# Side-chain preferences at a nanobody interface with a RelE/ParE family toxin

The binder covers two helices and the edge of a neighbouring β-sheet on its target, a RelE/ParE family toxin from a type II toxin-antitoxin system of Pseudomonadota. It is a 126-residue nanobody that meets this surface with its three variable loops (CDR1, CDR2 and CDR3) and part of its framework. All structures and binding changes are computed rather than measured, and reflect how a structure prediction model rates each variant's interface.

Target sequence: MAEEDLLCILEFIGEDDPDAALALVQMIREKVEGLRVRPRLYRAGRVSGTREMVVHHNYIVVYSIDADVVEILNVKHARQEWP

Starting nanobody: EVQLLESGGGEVQPGGSLRLSCAASGFSIDDAWMSWYRQAPGKQREWVSTIFRGGRTIYAESVKGRFTISRDNAKNTLYLQMSSLRAEDTAVYYCAAIKGLGWRLPIGGPPSKEYWGQGTLVTVKP

The two are predicted to dock like this:
């Protein structure tokens, strides 16, 4: 789930660089908030029915649009294998 | 109405300890990312620590090992336990809540709100 994905990333970064961890959180929050206005800004993702928003060159937010709601599904490192 | 009320500030000798409290009303603190910030006279406000909804915590390097953020969900209260205090820790300490990094976001809805307390002064005597 997206919250667990984010917390794992923050725990990993925060051991060595807590200021970088905070900066990433703020950037993700800001970009995710933008989806409320422009939900279709980013192209289709590798999983059918999803879209991928690149946040920083190393992180991707995977989301979907369901009726009038954006659902945040995962936060992945760019080099992490998925689905 | 959302309110955040800090308390527990005061004067302390170097090396001393204080525990700050932030009583929240109008929302449940376990639904938000809760943070402490501080602002020394003539300086920009700086981040101190955050506790996330799952209970995980991060700290600014300047306070790591000396400060502990915690919460009591039954009392809807955030805490900052400060120890080994230094003159550089003198500041007004603010509690902040960030509601709404939600995993389901209504399209066209209002942005997430941030809420701030009024602050509590901590003075570490020289």
């Amino acid at each position: 789930m997206a919250e667990e994905d984010l917390l794992c990333i923050l725990e990993f970064i925060g051991e060595d660089d807590p200021d970088a961890a905070l900066a990433l959180v703020q950037m993700i929050r800001e970009k995710v908030e933008g989806l409320r206005v422009r939900p279709r800004l980013y192209r289709a993702g590798r999983v059918s029915g999803t879209r991928e928003m690149v946040v920083h060159h190393n992180y991707i937010v995977v989301y979907s649009i369901d009726a009038d709601v954006v659902e945040i599904l995962n936060v992945k490192h760019a080099r992490q294998e998925w689905p | 109405e959302v309110q955040l009320l800090e308390s527990g500030g005061g004067e302390v000798q170097p090396g001393g300890s204080l525990r700050l409290s932030c009583a929240a009303s109008g929302f449940s603190i376990d639904d938000a990312w809760m943070s402490w910030y501080r602002q020394a006279p003539g300086k920009q406000r700086e981040w101190v620590s955050t506790i996330f909804r799952g209970g995980r915590t991060i700290y600014a390097e300047s306070v790591k090992g000396r400060f502990t953020i915690s919460r009591d969900n039954a009392k809807n209260t955030l805490y900052l336990q400060m120890s080994s205090l230094r003159a550089e820790d003198t500041a007004v300490y603010y509690c902040a809540a960030i509601k709404g990094l939600g995993w389901r976001l209504p399209i066209g809805g209002p942005p997430s709100k941030e809420y701030w307390g009024q602050g509590t002064l901590v003075t570490v005597k020289p």

Residues are numbered sequentially along each chain, not by an antibody scheme. Each candidate carries one swap in the binder and is compared with the baseline, the best design up to that point.

## CDR3 beside the target's loops

Gly109→Leu alters a CDR3 residue whose backbone hydrogen-bonds to target Arg36. The candidate is a poorer predicted binder and is set aside. It cannot be placed reliably on the target, so its contacts are unknown. The loop may need glycine's small size or backbone freedom here.

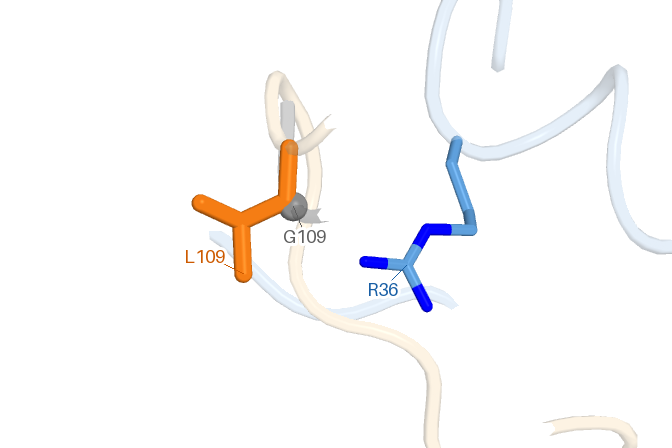
Gly109→Leu beside target Arg36, with the old residue in gray, the new one in orange and the target's residues in blue. The close-ups each come from a single predicted structure, whose polar contacts are dashed; the text counts only contacts that most of the models share.

Ile107→Gly removes a side chain that rests against target Pro39, Asp68, Val69 and Val70, at a position that also shares a backbone hydrogen bond with Asp68. The swap is expected to reduce affinity sharply, and Ile107 stays. No dependable binding geometry emerges. Isoleucine plausibly anchors this stretch, whereas glycine buries little surface and loosens the chain.

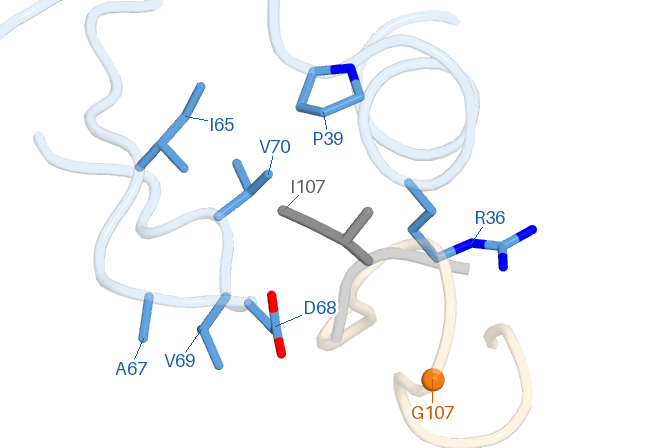
Ile107→Gly, overlaid on the baseline's pose, with target Pro39, Asp68, Val69 and Val70.

## CDR2 on the N-terminal helix

Binder Arg56 touches target Leu7 and forms a salt bridge with Glu11. Arg56→Leu is predicted to improve binding and enters the baseline. The leucine lies against target Leu7, Leu10 and Glu11, suggesting that a nonpolar fit to this leucine patch is worth more than the charge pair.

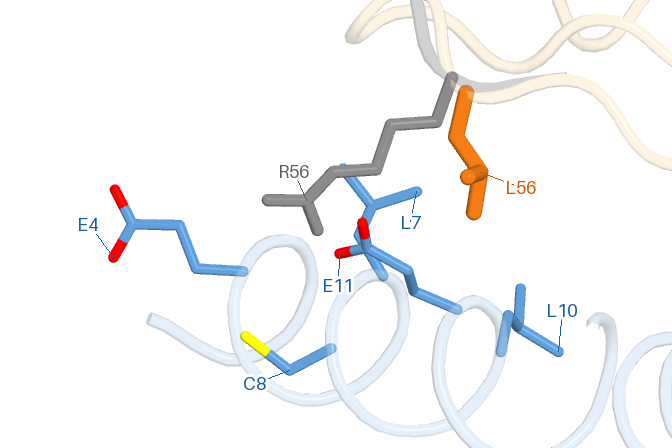
Arg56→Leu with target Leu7, Leu10 and Glu11.

## CDR3 between helix and strand

Leu105→Ile moves the branch point of a side chain that contacts target Val32 and Arg36 while its backbone pairs with that of Val70. Predicted binding is essentially unchanged, so Leu105 remains. Isoleucine keeps these interactions and also reaches target Ile72. Either aliphatic shape appears to suit the site.

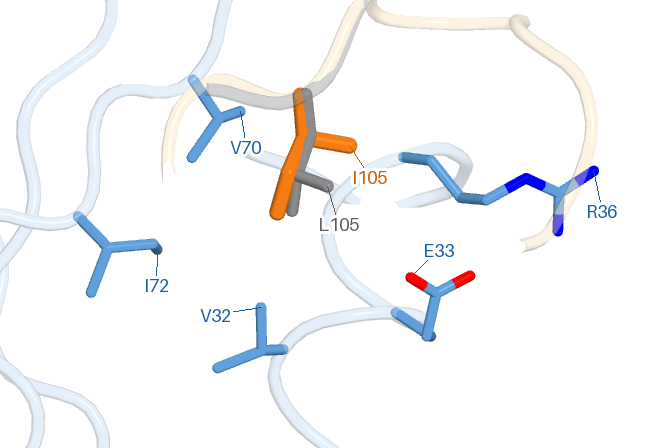
Leu105→Ile among target Val32, Arg36, Val70 and Ile72.

Binder Ser112 hydrogen-bonds to target Glu33 through both its side chain and its backbone. Ser112→Ile is expected neither to help nor to hurt, and is not adopted. Isoleucine retains the backbone bond and leans against Glu33, which may offset the loss of the hydroxyl.

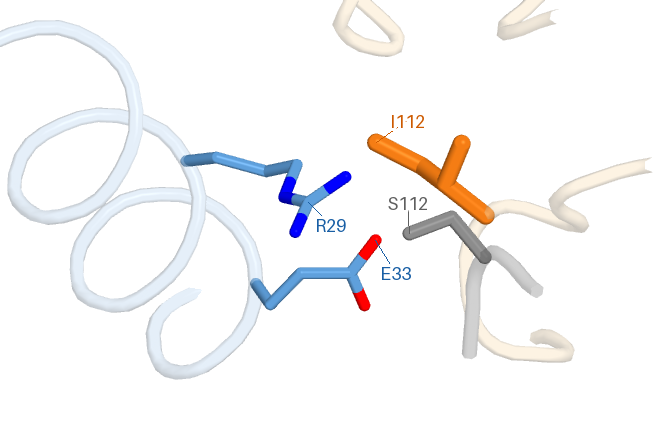
Ser112→Ile near target Arg29 and Glu33.

Gly102→Ser adds a small side chain at a CDR3 position with no persistent target contact. This candidate is a far better predicted binder and becomes the baseline. Serine has no lasting partner on the target either. Elsewhere, binder Trp103 gains contact with target Val32, and binder Glu114 loses its salt bridge to target Arg29. These shifts do not readily explain so large an effect, although serine may steady the loop in a useful shape.

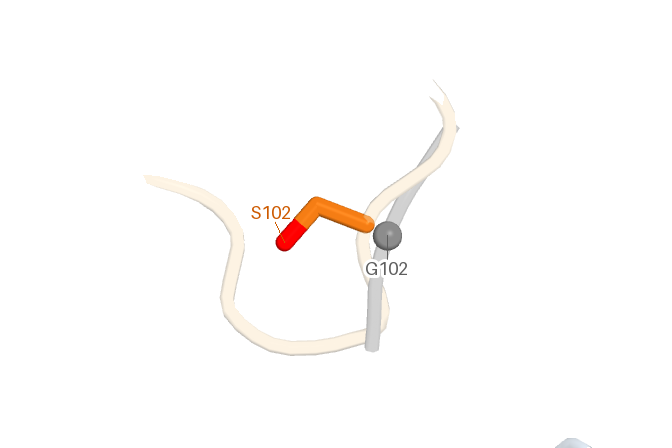
Gly102→Ser, with no target residue near enough to be drawn.

Leu105→Gly strips away a side chain that now touches target Val32, Arg36, Val70 and Ile72. The swap is predicted to impair binding and is dropped. Only the backbone bond to Val70 survives at this position. Other contacts rearrange, with binder Leu101 shifting from target Arg29 to Glu33, but apparently cannot make up for the lost nonpolar filling between helix and strand.

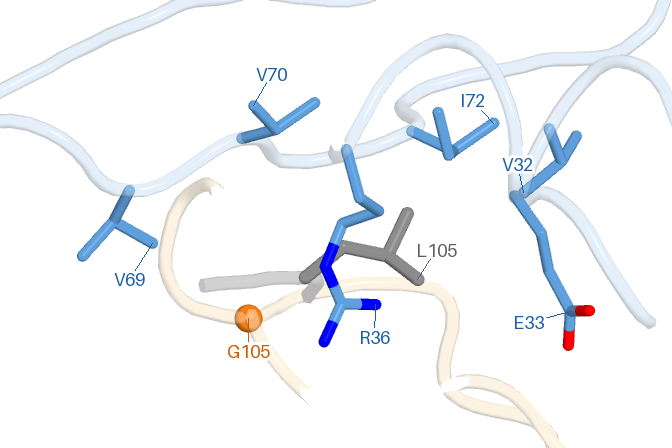
Leu105→Gly with target Val32, Arg36, Val70 and Ile72.

Binder Arg104 lies along target Val69 and Glu71, forming a salt bridge with the latter. Arg104→Val leaves expected affinity about where it was, and the baseline stands. Valine only grazes target Val69, Val70 and Glu71, which implies that the salt bridge contributes little.

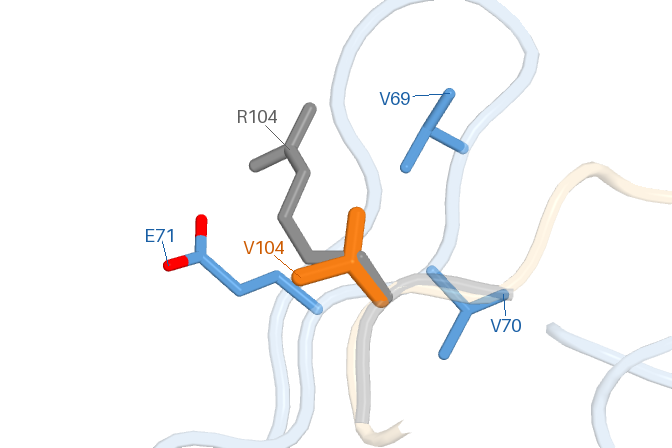
Arg104→Val beside target Val69, Val70 and Glu71.

Pro111→Ala replaces a ring that sits against target Arg36. The swap is predicted to be neutral and is not kept. Alanine contacts target Glu33 instead, and proline's rigidity seems dispensable here.

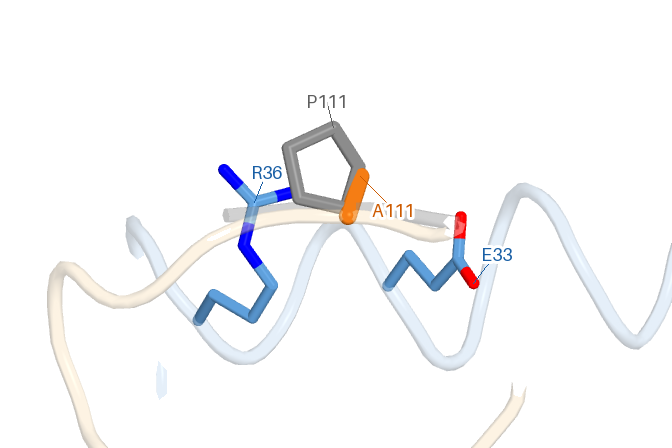
Pro111→Ala with target Glu33 and Arg36.

Leu105→Glu puts a carboxylate where leucine meets target Val32, Arg36, Val70 and Ile72. It is expected to hurt binding severely, and leucine is retained. The backbone bond to Val70 holds, but the new negative charge lies near target Glu33, and binder Trp103 loses contact with target Val32. Repulsion, together with the cost of placing a charge among nonpolar residues, probably explains why glutamate fares worse than glycine.

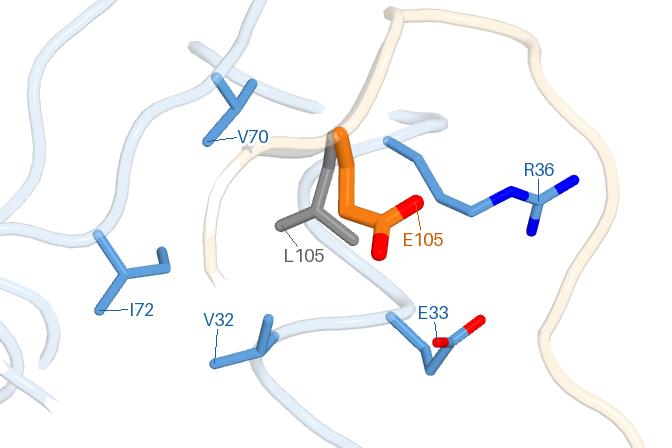
Leu105→Glu with target Val32, Glu33, Arg36, Val70 and Ile72.

Pro111→Arg exchanges the proline next to target Arg36 for a long, positive side chain. The candidate is a comparable predicted binder, leaving the baseline as it is. Arginine touches target Glu33 and Arg36, bringing like charges together at the latter. The nearby glutamate or access to water may soften that repulsion, consistent with a position that also tolerates alanine.

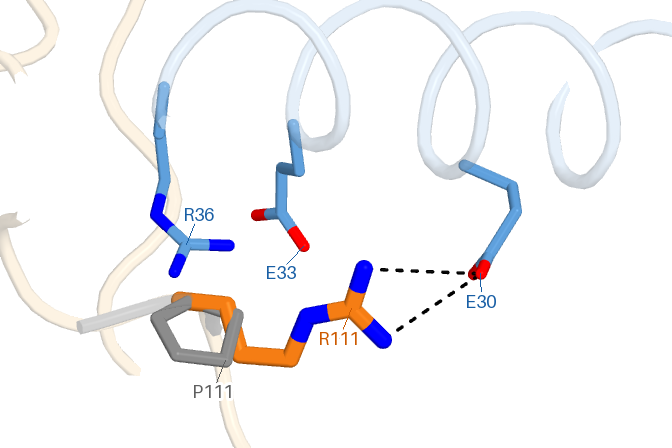
Pro111→Arg near target Glu30, Glu33 and Arg36.

## CDR2 and CDR3 along the N-terminal helix

Leu56→Ser places a short polar group where leucine covers target Leu7, Leu10 and Glu11. The swap is expected to reduce affinity and is not carried forward. Serine makes only glancing contact with Leu7 and Glu11. As leucine outranks both arginine and serine, nonpolar coverage that extends to Leu10 is the likely advantage.

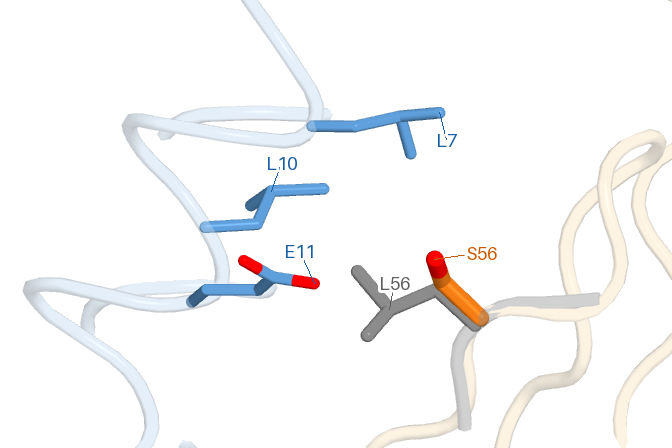
Leu56→Ser with target Leu7, Leu10 and Glu11.

Binder Trp103 nestles among target Ala2, Glu3, Leu6, Val32 and Ile72, hydrogen-bonds to Glu3 and pairs its backbone with that of Ile72. Trp103→Tyr gives a much poorer predicted binder and is discarded. Tyrosine preserves the backbone bond, but its side chain contacts only target Met1. New hydrogen bonds from binder Trp33 and Leu101 to target Glu3 do not appear to compensate. The smaller ring, tipped with a hydroxyl, probably fits this largely nonpolar pocket badly.

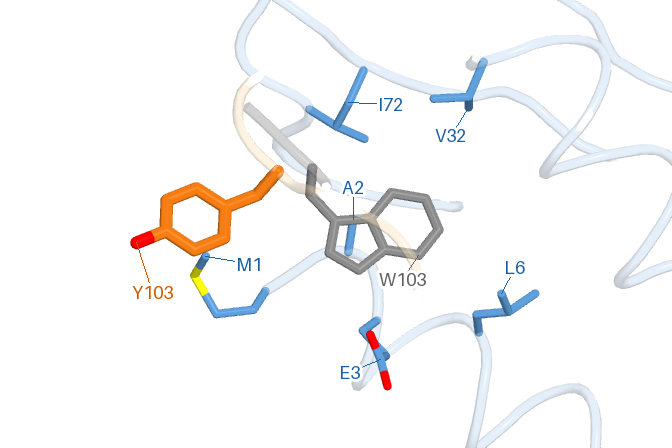
Trp103→Tyr with target Met1, Ala2, Glu3, Leu6, Val32 and Ile72.

Trp103→Phe substitutes a purely nonpolar ring for the indole in the same pocket. It is predicted to impair binding, though less than tyrosine, and Trp103 stays. Phenylalanine still touches target Ala2, Glu3 and Ile72 and keeps the backbone bond, but loses Leu6, Val32 and the hydrogen bond to Glu3. Together, the two swaps suggest that tryptophan's size and ring NH matter beyond aromatic character alone.

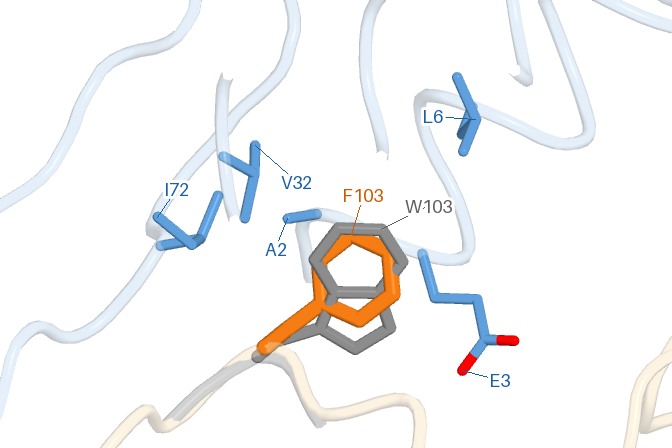
Trp103→Phe with target Ala2, Glu3, Leu6, Val32 and Ile72.

## CDR3 on either side of Trp103

Leu101→Phe enlarges a side chain whose only partner is target Arg29. The swap is expected to enhance affinity and joins the baseline. Phenylalanine spans target Arg29, Val32 and Glu33. Binder Trp103 trades target Val32 for Ile28 and Val75, while binder Leu105 gains target Glu33. The broad ring likely covers the helix more fully and may seat the tryptophan deeper.

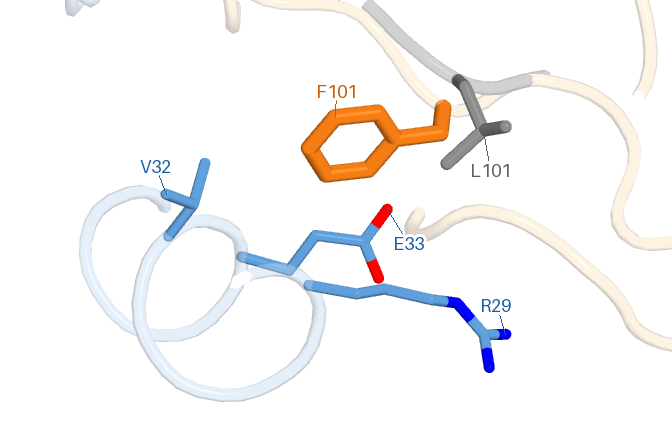
Leu101→Phe against target Arg29, Val32 and Glu33.

In this baseline, binder Arg104 contacts just target Val69. Arg104→Tyr makes no appreciable difference to predicted binding, so arginine remains. Tyrosine rests on target Glu71 instead. As with valine, the side chain's identity seems to count for little here.

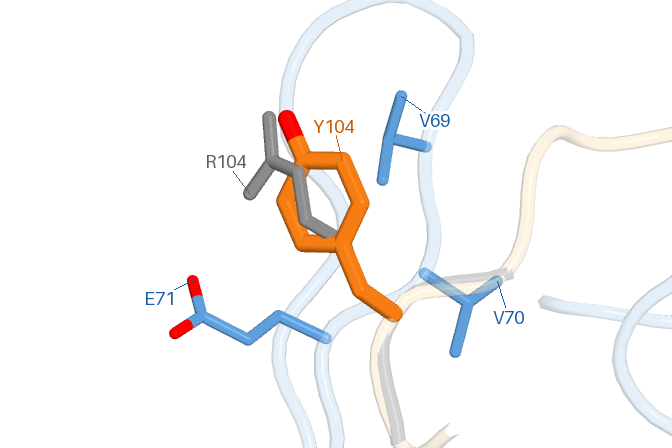
Arg104→Tyr beside target Val69, Val70 and Glu71.

Ser102→Leu adds bulk where serine now just brushes target Val32. The swap is predicted to impair binding greatly, and Ser102 is kept. Leucine makes only faint contact with target Val32, Glu33 and Ile72, while neighbouring binder Phe101 loses its hold on Val32 and Glu33. A large side chain may distort a loop that serine steadies and glycine leaves too flexible.

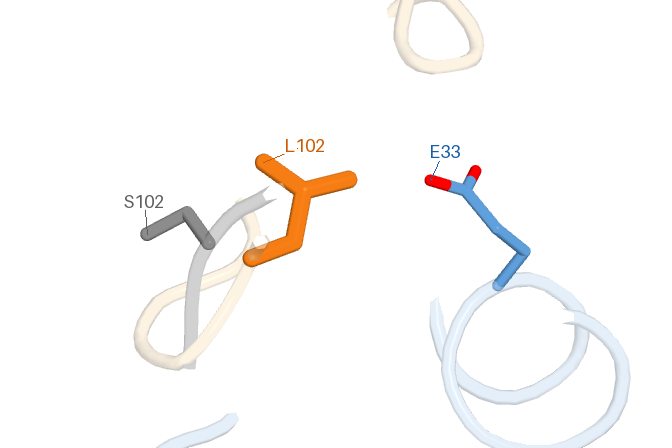
Ser102→Leu near target Glu33.

## The interface as a whole

The top-ranked design carries Arg56→Leu + Leu101→Phe + Gly102→Ser. It is a far better predicted binder than the starting nanobody, and its interface is modelled with confidence.

Final sequence: EVQLLESGGGEVQPGGSLRLSCAASGFSIDDAWMSWYRQAPGKQREWVSTIFRGGLTIYAESVKGRFTISRDNAKNTLYLQMSSLRAEDTAVYYCAAIKGFSWRLPIGGPPSKEYWGQGTLVTVKP

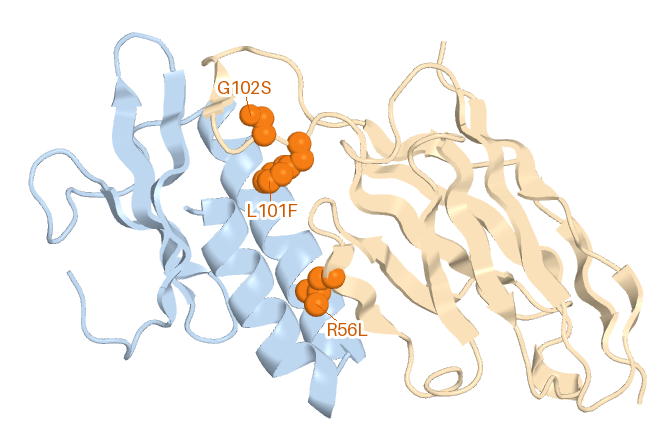
The final complex, with the target in pale blue, the binder in pale orange and the side chains from Arg56→Leu + Leu101→Phe + Gly102→Ser as orange spheres.

The predictions favor a CDR3 that runs along the target's sheet edge, with binder Trp103, Leu105 and Ile107 bonding backbone to backbone with target Ile72, Val70 and Asp68, respectively. Their side chains appear to carry the interface: tryptophan at 103, leucine or isoleucine at 105, and isoleucine's nonpolar bulk at 107. On the helices, they favor phenylalanine at binder position 101 and leucine at 56. Binder Trp33, Trp47 and Phe52 also cover the helical face, but their importance is untested.

Within CDR3, the preferred small residues are serine at 102 and glycine at 109, while positions 104, 111 and 112 accept the alternatives tried without predicted gain. The swaps to avoid, by these predictions, are a smaller ring at 103, glycine at 105 or 107, a negative charge at 105, a short polar residue at 56, and leucine-sized bulk at 102 or 109.